# Varying a nanobody against a Eubacteriales helix-turn-helix protein

A histidine at the end of a helix marks the site where this nanobody meets its target, a helix-turn-helix protein from Eubacteriales. Its ring can both form hydrogen bonds and pack against nonpolar groups, and all three of the nanobody's binding loops (CDR1, CDR2 and CDR3) reach it.

Target sequence: MENKFASRLKILRMSHRMTQDQVANYLGASRQAIANYEHGKRECGIDSLIMLSDLFGVTVDYLVGHSDEKN

Starting binder: QVQLVESGGGMVQPGGSLRLSCAASGFAVKSNSMSWVRRAPGKGPEWVSTIFGRSGYIDYADSVKGRFTISRDNAKNTLYLQMNSLKPEDTALYYCAKLGDDPENPFEYWGQGTQVTVSS

In silico complex, binder last:
């Protein structure tokens, strides 16, 4: 089963021309945490989901795979 | 449909200042990641700065940090680049771009550009 959060985070980061370090700095997390999210090894907390929704301008529903609509 | 119109370029002496504008239509500036990118004569595009999504998180290329400031006016749906302490190497055609929809083409839309020339 595909981890939509992991794949969508990676696609959004690349679409916005961000490195893992840049996303990590924004979240106040380590680069390793971003890599773990993108490889499906860990999930982020609710605060980070809201911050990522704001960073990329998409809904939380899209990020977690509940909707395919970004807005 | 998405449209971006840059303005505010011109000729200026080294050490001078300019403010570039990018009037956007077809999307809301307040919730979309937008960049300034420049192209010097005979060179490929160089990223300058990005303001990200609703967050307003900002990043700059090392070459412009401390001299350039990206900002936006959401009521006017306009992106700005304040350029201070201008150097001859800042001479370029400056474009604004909207990001976010295609990982294979992150800069999916850009305007016509506005020319900045810094010379003594």
């Amino acid at each position: 089963m595909e981890n939509k959060f992991a794949s969508r985070l990676k696609i959004l980061r690349m679409s916005h021309r961000m490195t893992q370090d840049q996303v990590a700095n924004y979240l106040g997390a380590s680069r390793q945490a971003i890599a773990n999210y993108e490889h499906g090894k860990r999930e982020c907390g609710i605060d980070s989901l809201i911050m990522l929704s704001d960073l990329f301008g998409v809904t939380v529903d899209y990020l977690v795979g509940h909707s395919d609509e970004k807005n | 449909q998405v449209q971006l119109v840059e303005s505010g370029g011109g000729m200026v002496q080294p050490g001078g200042s300019l403010r570039l504008s990018c009037a956007a239509s077809g999307f809301a500036v307040k919730s979309n990641s937008m960049s300034w990118v420049r192209r010097a004569p005979g060179k490929g595009p160089e990223w300058v700065s990005t303001i990200f999504g609703r967050s307003g998180y900002i990043d700059y290329a090392d070459s412009v940090k401390g001299r350039f400031t990206i900002s936006r006016d959401n009521a006017k749906n306009t992106l700005y680049l304040q350029m201070n302490s201008l150097k001859p190497e800042d001479t370029a055609l400056y474009y604004c771009a909207k990001l976010g929809d295609d990982p294979e083409n992150p800069f999916e839309y850009w305007g016509q550009g506005t020319q900045v020339t810094v010379s003594s």

None of these binders has been made or assayed, so structures and outcomes alike are computed. Numbering runs sequentially along each chain and follows no antibody scheme.

That histidine is target His16. Beside it, CDR2 lies against target Tyr26, Asp54 and Leu55, while CDR3 reaches target Ile11, Arg17 and Lys70. Each round mutates the baseline, meaning the best design so far, and only an improvement is carried forward.

## Round 1: V29I+K30S+S55A

For the V29I+K30S+S55A variant, predicted binding deteriorates sharply. Binder Val29 and Lys30 in CDR1 have no steady target contact, whereas Ser55 in CDR2 rests against target Tyr26 and Asp54. The variant cannot be placed reliably on the target, and this round alone cannot separate the three mutations.

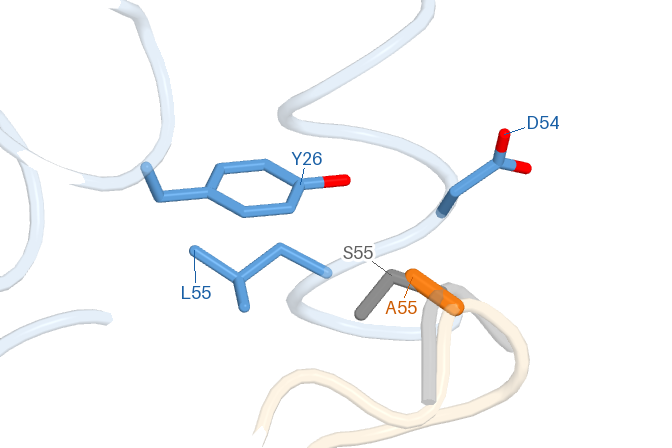
S55A beside target Tyr26, Asp54 and Leu55, with the old side chain gray, the new one orange and target residues blue. Dashes in these pictures mark polar contacts in a single prediction; the discussion ignores those that don't recur across predictions.

## Round 2: S55A

With S55A alone, the binder is expected to bind far less avidly, so this mutation could account for the previous result. Binder Ser55 shares a backbone hydrogen bond with target Asp54, which alanine could also make. The missing hydroxyl may influence loop shape or local polarity, but no dependable model shows how.

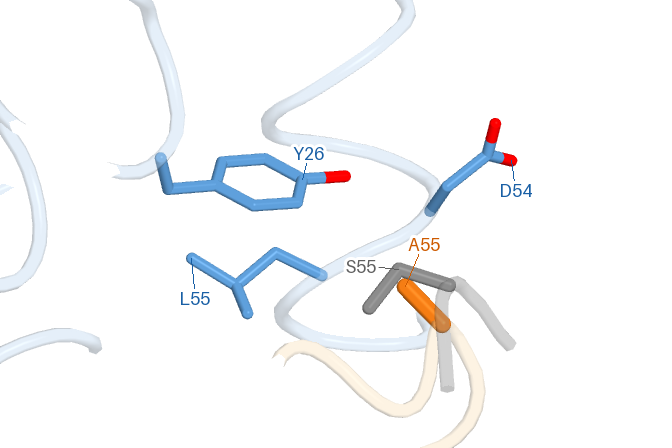
S55A near target Tyr26, Asp54 and Leu55.

## Round 3: G100S

Relative to the baseline, G100S is predicted to strongly disfavor complex formation. Binder Gly100 in CDR3 only grazes target Ser15, His16 and Lys70, and the variant's placement is uncertain, so contacts explain little. Glycine may permit a turn or a close approach that serine hinders.

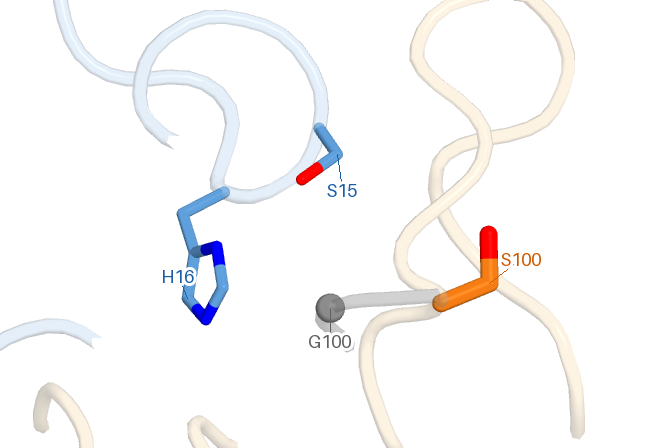
G100S next to target Ser15 and His16.

## Round 4: Y57M

For the Y57M variant, computed binding falls steeply. Binder Tyr57 in CDR2 lies against target Met18, Tyr26 and Leu55. Methionine yields no convincing arrangement, perhaps because a thin, flexible chain cannot cover this patch as a broad ring does.

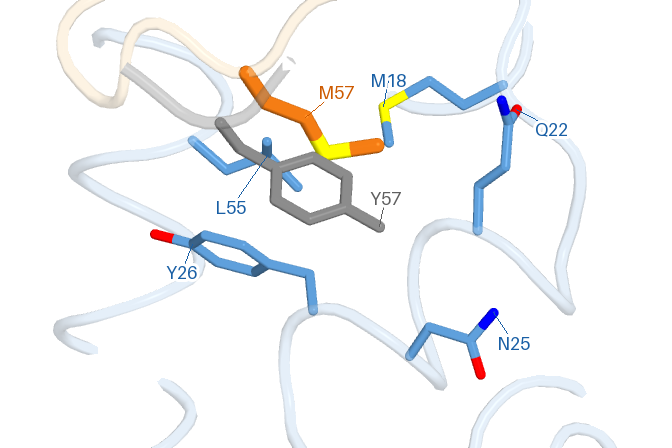
Y57M among target Met18, Gln22, Asn25, Tyr26 and Leu55.

## Round 5: L99M

With L99M, the binder is predicted to bind much more avidly. Binder Leu99 in CDR3 touches target His16, and methionine keeps that contact while reaching target Arg17. Its longer, unbranched chain probably follows the surface better while remaining nonpolar. L99M joins the baseline.

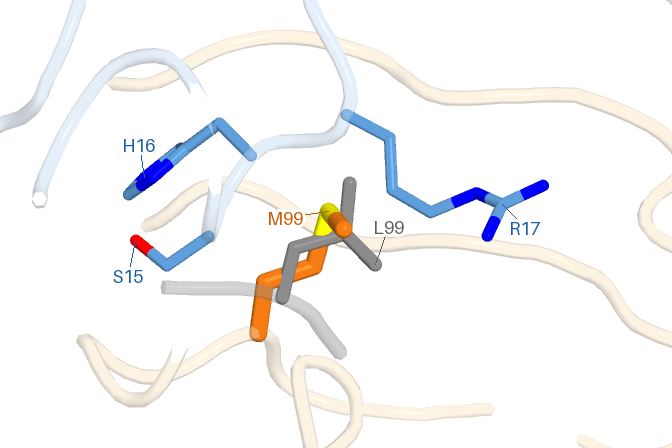
L99M beside target Ser15, His16 and Arg17.

## Round 6: S33Y

Against the new baseline, S33Y seems to greatly disfavor the modelled complex. Binder Ser33 in CDR1 hydrogen-bonds to target His16. Tyrosine also has a hydroxyl, but carries it beyond a bulky ring that probably does not fit here. The variant finds no reliable position.

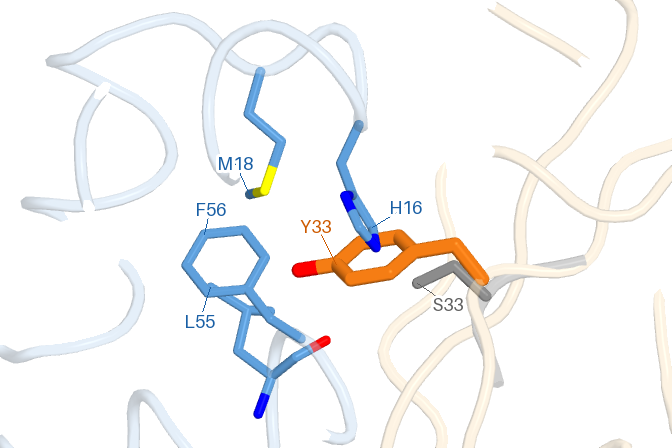
S33Y laid onto the earlier design's pose, with target His16, Met18, Leu55 and Phe56.

## Round 7: R54Y

For the R54Y variant, binding is expected to deteriorate severely. Binder Arg54 in CDR2 forms a salt bridge with target Asp54 and hydrogen-bonds to target Ser53 and the Val58 backbone. Tyrosine lacks arginine's charge and its spread of hydrogen-bond donors, which may be why no clear binding geometry emerges.

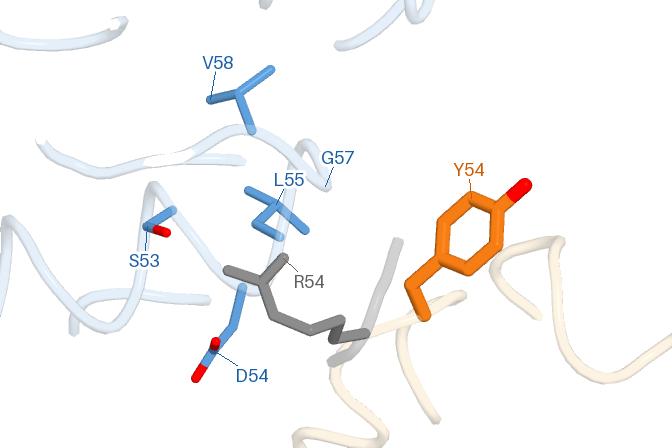
R54Y near target Ser53, Asp54, Leu55, Gly57 and Val58.

## Round 8: S33N

With S33N, the binder is computed to hold the target far more weakly. Asparagine is polar and much smaller than tyrosine, yet it too leaves the complex unresolved. The bond from binder Ser33 to target His16 may depend on serine's short reach.

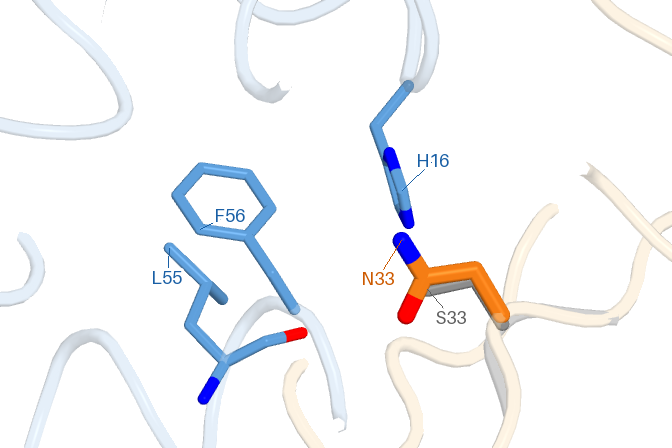
S33N superimposed on the earlier design's pose, with target His16, Leu55 and Phe56.

## Round 9: K30G+S55A+D101Y

Relative to the baseline, K30G+S55A+D101Y is predicted to favor complex formation. In CDR3, binder Asp101 has a salt bridge with target Lys70. Tyrosine gives that up, packs against target Leu12, His16, Val58 and Lys70, and hydrogen-bonds to the target's Gly57 backbone.

Binder Ala55 keeps serine's contacts and adds target Leu55, while binder position 30 still has no steady contact. Elsewhere, binder Arg54 loses its hold on target Gly57 and Val58, and binder Gly100 loses a backbone hydrogen bond to target Ser15. The tyrosine's broad packing plausibly outweighs these losses, though no variant isolates it. All three mutations enter the baseline, including S55A, which fares badly alone in the starting design.

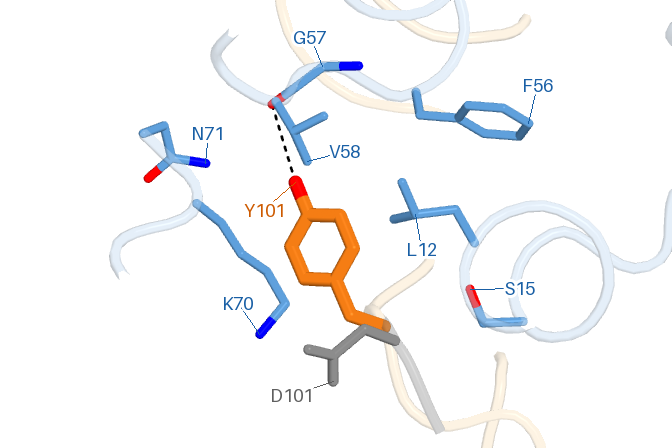
D101Y among target Leu12, Ser15, Phe56, Gly57, Val58, Lys70 and Asn71.

## Round 10: S33E+G53R+P106A

For the S33E+G53R+P106A variant, modelled binding worsens greatly. In the baseline, binder Ser33 bonds to target His16, binder Gly53 in CDR2 bonds backbone to backbone with target Leu55, and binder Pro106 in CDR3 touches target Arg17. Large charged groups may crowd the first two positions, but the variant has no trustworthy placement and the effects cannot be separated.

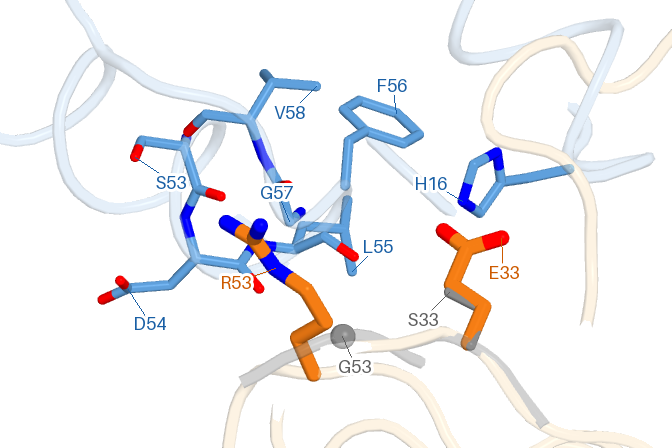
G53R and S33E laid onto the earlier design's pose, with target His16 and Ser53 through Val58.

## Round 11: M99E

With M99E, the binder is expected to bind much less avidly. Binder Met99 lies along target His16 and Arg17. Glutamate could in principle pair with that arginine, but no credible complex results. Stripping water from a charged group probably costs too much in this spot.

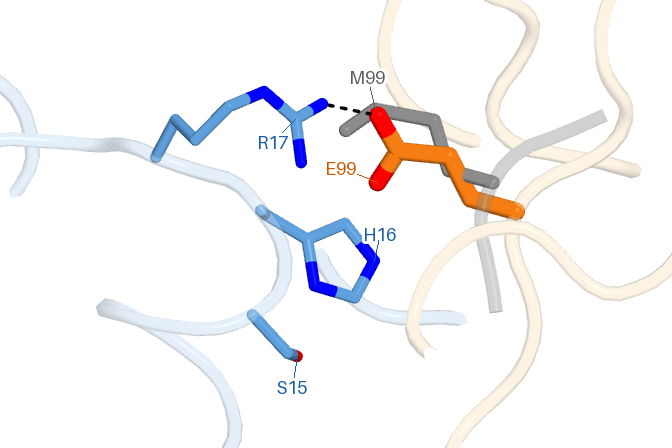
M99E beside target Ser15, His16 and Arg17.

## Round 12: Y101E+D102T+P103Q

Compared with the baseline, Y101E+D102T+P103Q is computed to strongly disfavor association. It removes the binder's Tyr101 ring along with Pro103, which rests on target Ile11, Met14 and Ser15. Binder Asp102 merely brushes target Ser15. Where the new CDR3 sits is unclear, but lost nonpolar packing and a looser loop could both contribute.

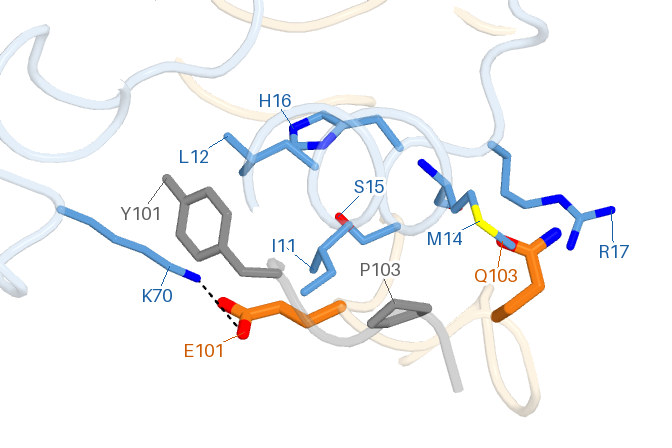
Y101E and P103Q near target Ile11, Leu12, Met14 through Arg17, and Lys70.

## Round 13: F107Y

For the F107Y variant, predicted binding persists about unchanged. Either ring at this CDR3 position leans on target Arg17, so the added hydroxyl seems to matter little. Binder Gly100 regains its backbone hydrogen bond to target Ser15 without evident benefit, and the baseline keeps Phe107.

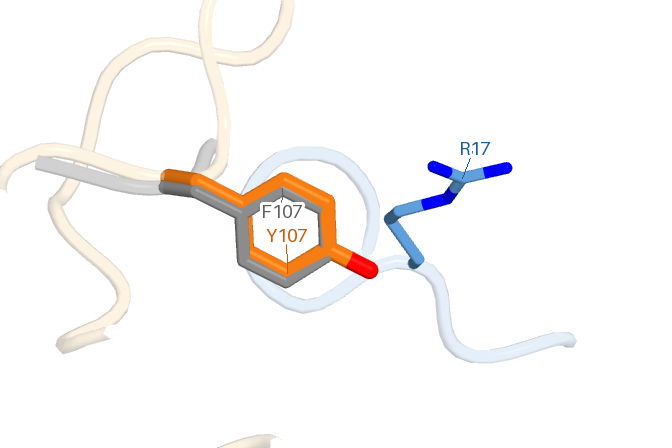
F107Y next to target Arg17.

## Round 14: G53N

With G53N, the binder is predicted to bind less avidly. Asparagine still hydrogen-bonds to the backbone of target Leu55 and adds packing against target Leu55, Phe56 and Gly57. However, binder Ser33 loses its bond to target His16, and binder Arg54 loses its bonds to target Ser53. Making room for a side chain apparently disturbs more valuable interactions nearby.

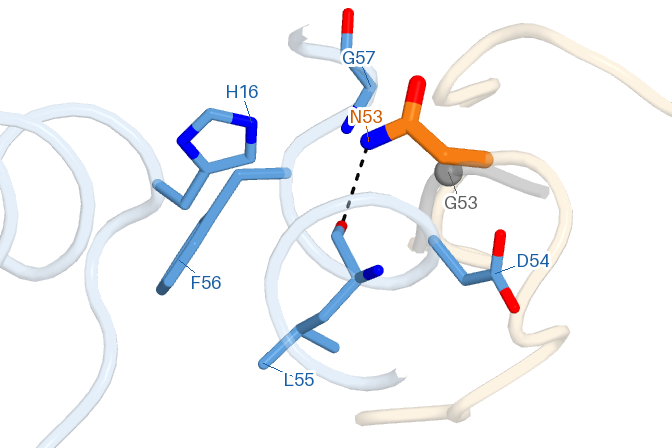
G53N among target His16, Asp54, Leu55, Phe56 and Gly57.

## Round 15: A55S

Relative to the baseline, A55S is expected to favor complex formation. The restored serine touches the same target residues as alanine (Tyr26, Asp54 and Leu55), but neighboring binder Arg54 recovers its hydrogen bond to the target's Val58 backbone. Serine may therefore help indirectly, by positioning CDR2, and A55S is carried forward. The comparison also shows that a favorable combination, as in round 9, can conceal an unfavorable mutation.

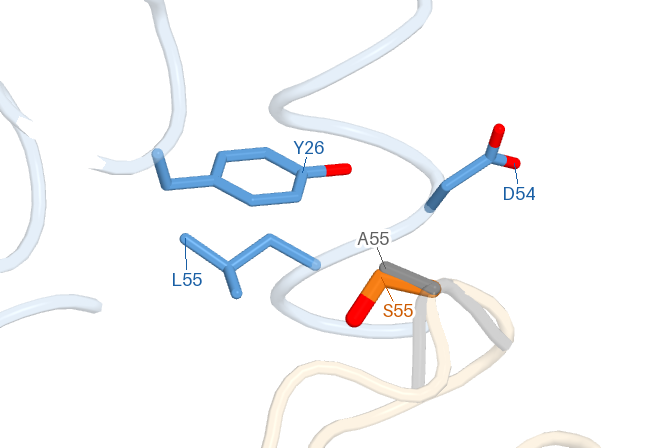
A55S beside target Tyr26, Asp54 and Leu55.

## Round 16: G53V+R54I+D102Q

For the G53V+R54I+D102Q variant, computed binding deteriorates sharply, with no well-defined complex. Valine adds bulk where binder Gly53 meets target Leu55, and isoleucine cannot reproduce binder Arg54's salt bridge to target Asp54. These seem likelier causes than replacing binder Asp102, which only skims the target, but none is tested alone.

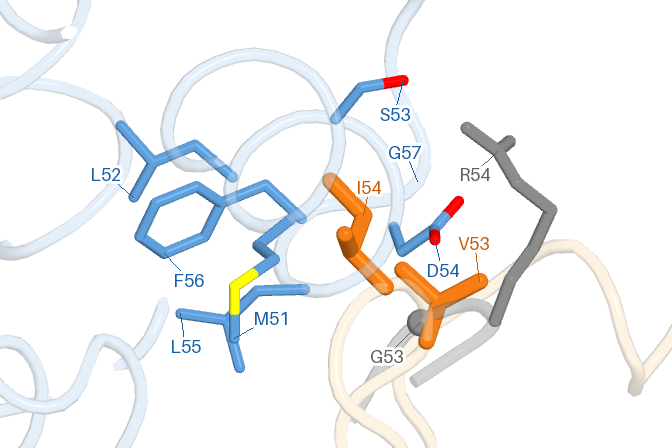
R54I and G53V overlaid on the earlier design's pose, with target Met51 through Gly57.

## Round 17: M99Q

With M99Q, the modelled binder holds the target less tightly. Glutamine keeps the contact with target His16 and gains a hydrogen bond to the target's Ser15 backbone, but both it and binder Pro106 lose their packing with target Arg17. Since glutamine is about as long as methionine, nonpolar character seems to matter as well as reach.

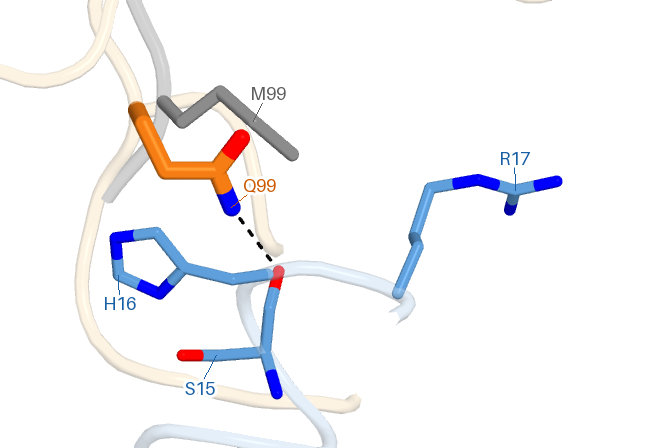
M99Q near target Ser15, His16 and Arg17.

## Round 18: S33D

Against the baseline, S33D is predicted to heavily disfavor complex formation. Aspartate can hydrogen-bond to histidine, yet this variant settles into no reliable orientation. Its extra bulk and charge probably fit poorly where binder Ser33 meets target His16.

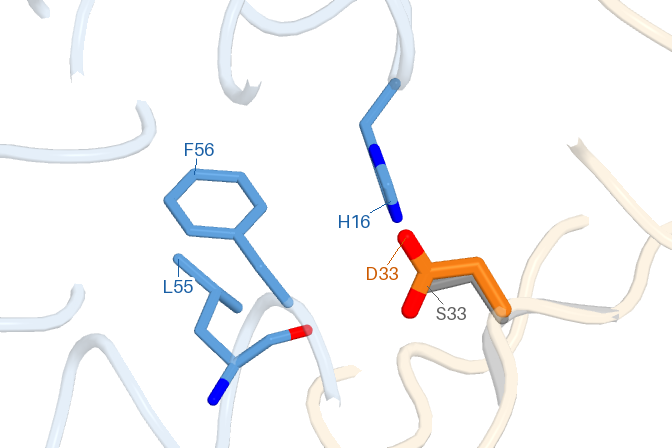
S33D laid onto the earlier design's pose, with target His16, Leu55 and Phe56.

## Round 19: S33R+F52V+P103K

For the S33R+F52V+P103K variant, expected binding drops steeply. Valine shrinks binder Phe52, the CDR2 ring that covers target His16, Met18 and Leu55, while long cationic chains replace binder Ser33 and Pro103. Each change could hurt, and the model is too uncertain to show the new contacts.

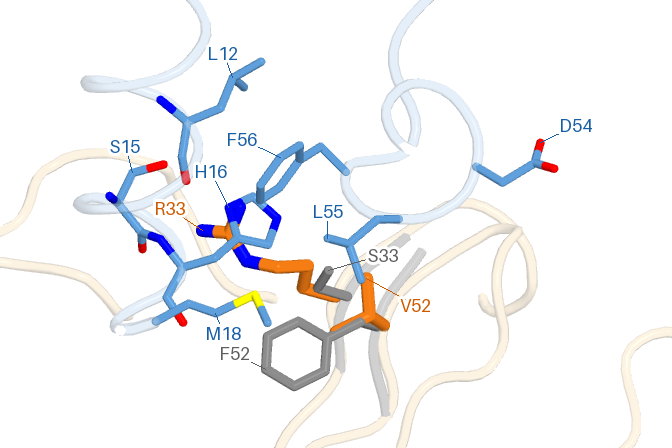
F52V and S33R superimposed on the earlier design's pose, with target residues including His16, Met18, Leu55 and Phe56.

## The resulting design

The best design is the baseline from round 15, which differs from the start by K30G+L99M+D101Y. It is predicted to bind far better than the starting nanobody, and its interface is modelled with confidence. In this model, binder Tyr101 hydrogen-bonds to target Asn71 in place of the Gly57 backbone, so its packing is more consistent than its hydrogen-bond partner.

Final binder: QVQLVESGGGMVQPGGSLRLSCAASGFAVGSNSMSWVRRAPGKGPEWVSTIFGRSGYIDYADSVKGRFTISRDNAKNTLYLQMNSLKPEDTALYYCAKMGYDPENPFEYWGQGTQVTVSS

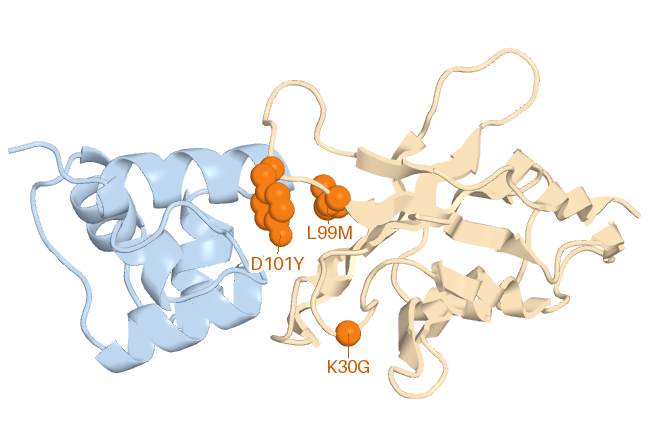
The whole final complex, with the target pale blue, the binder pale orange and the side chains that differ from the start as orange spheres.

## What this target wants from a binder

The predictions favor surrounding target His16 with a small hydrogen-bonding partner, binder Ser33, and the largely nonpolar surfaces of binder Phe52, Met99 and Tyr101. At binder position 99, methionine reaches target Arg17 and outperforms leucine, glutamine and glutamate. The evidence for Phe52 and Tyr101 is less direct, because they change only in combinations.

Along target Ser53 to Val58, the models favor a close-fitting CDR2: glycine at binder position 53, arginine at 54 for its salt bridge and hydrogen bonds, and serine at 55. Binder position 57 appears to need a broad ring against target Met18, Tyr26 and Leu55. In CDR3, binder Pro103 and Pro106 supply further packing, and position 107 accepts phenylalanine or tyrosine.

The predictions argue against larger side chains at binder positions 33, 53 and 100, polar ones at 99, and giving up Arg54 or Tyr57. They also suggest judging any new contact by what it displaces, since G53N and M99Q each gain one while predicted binding weakens.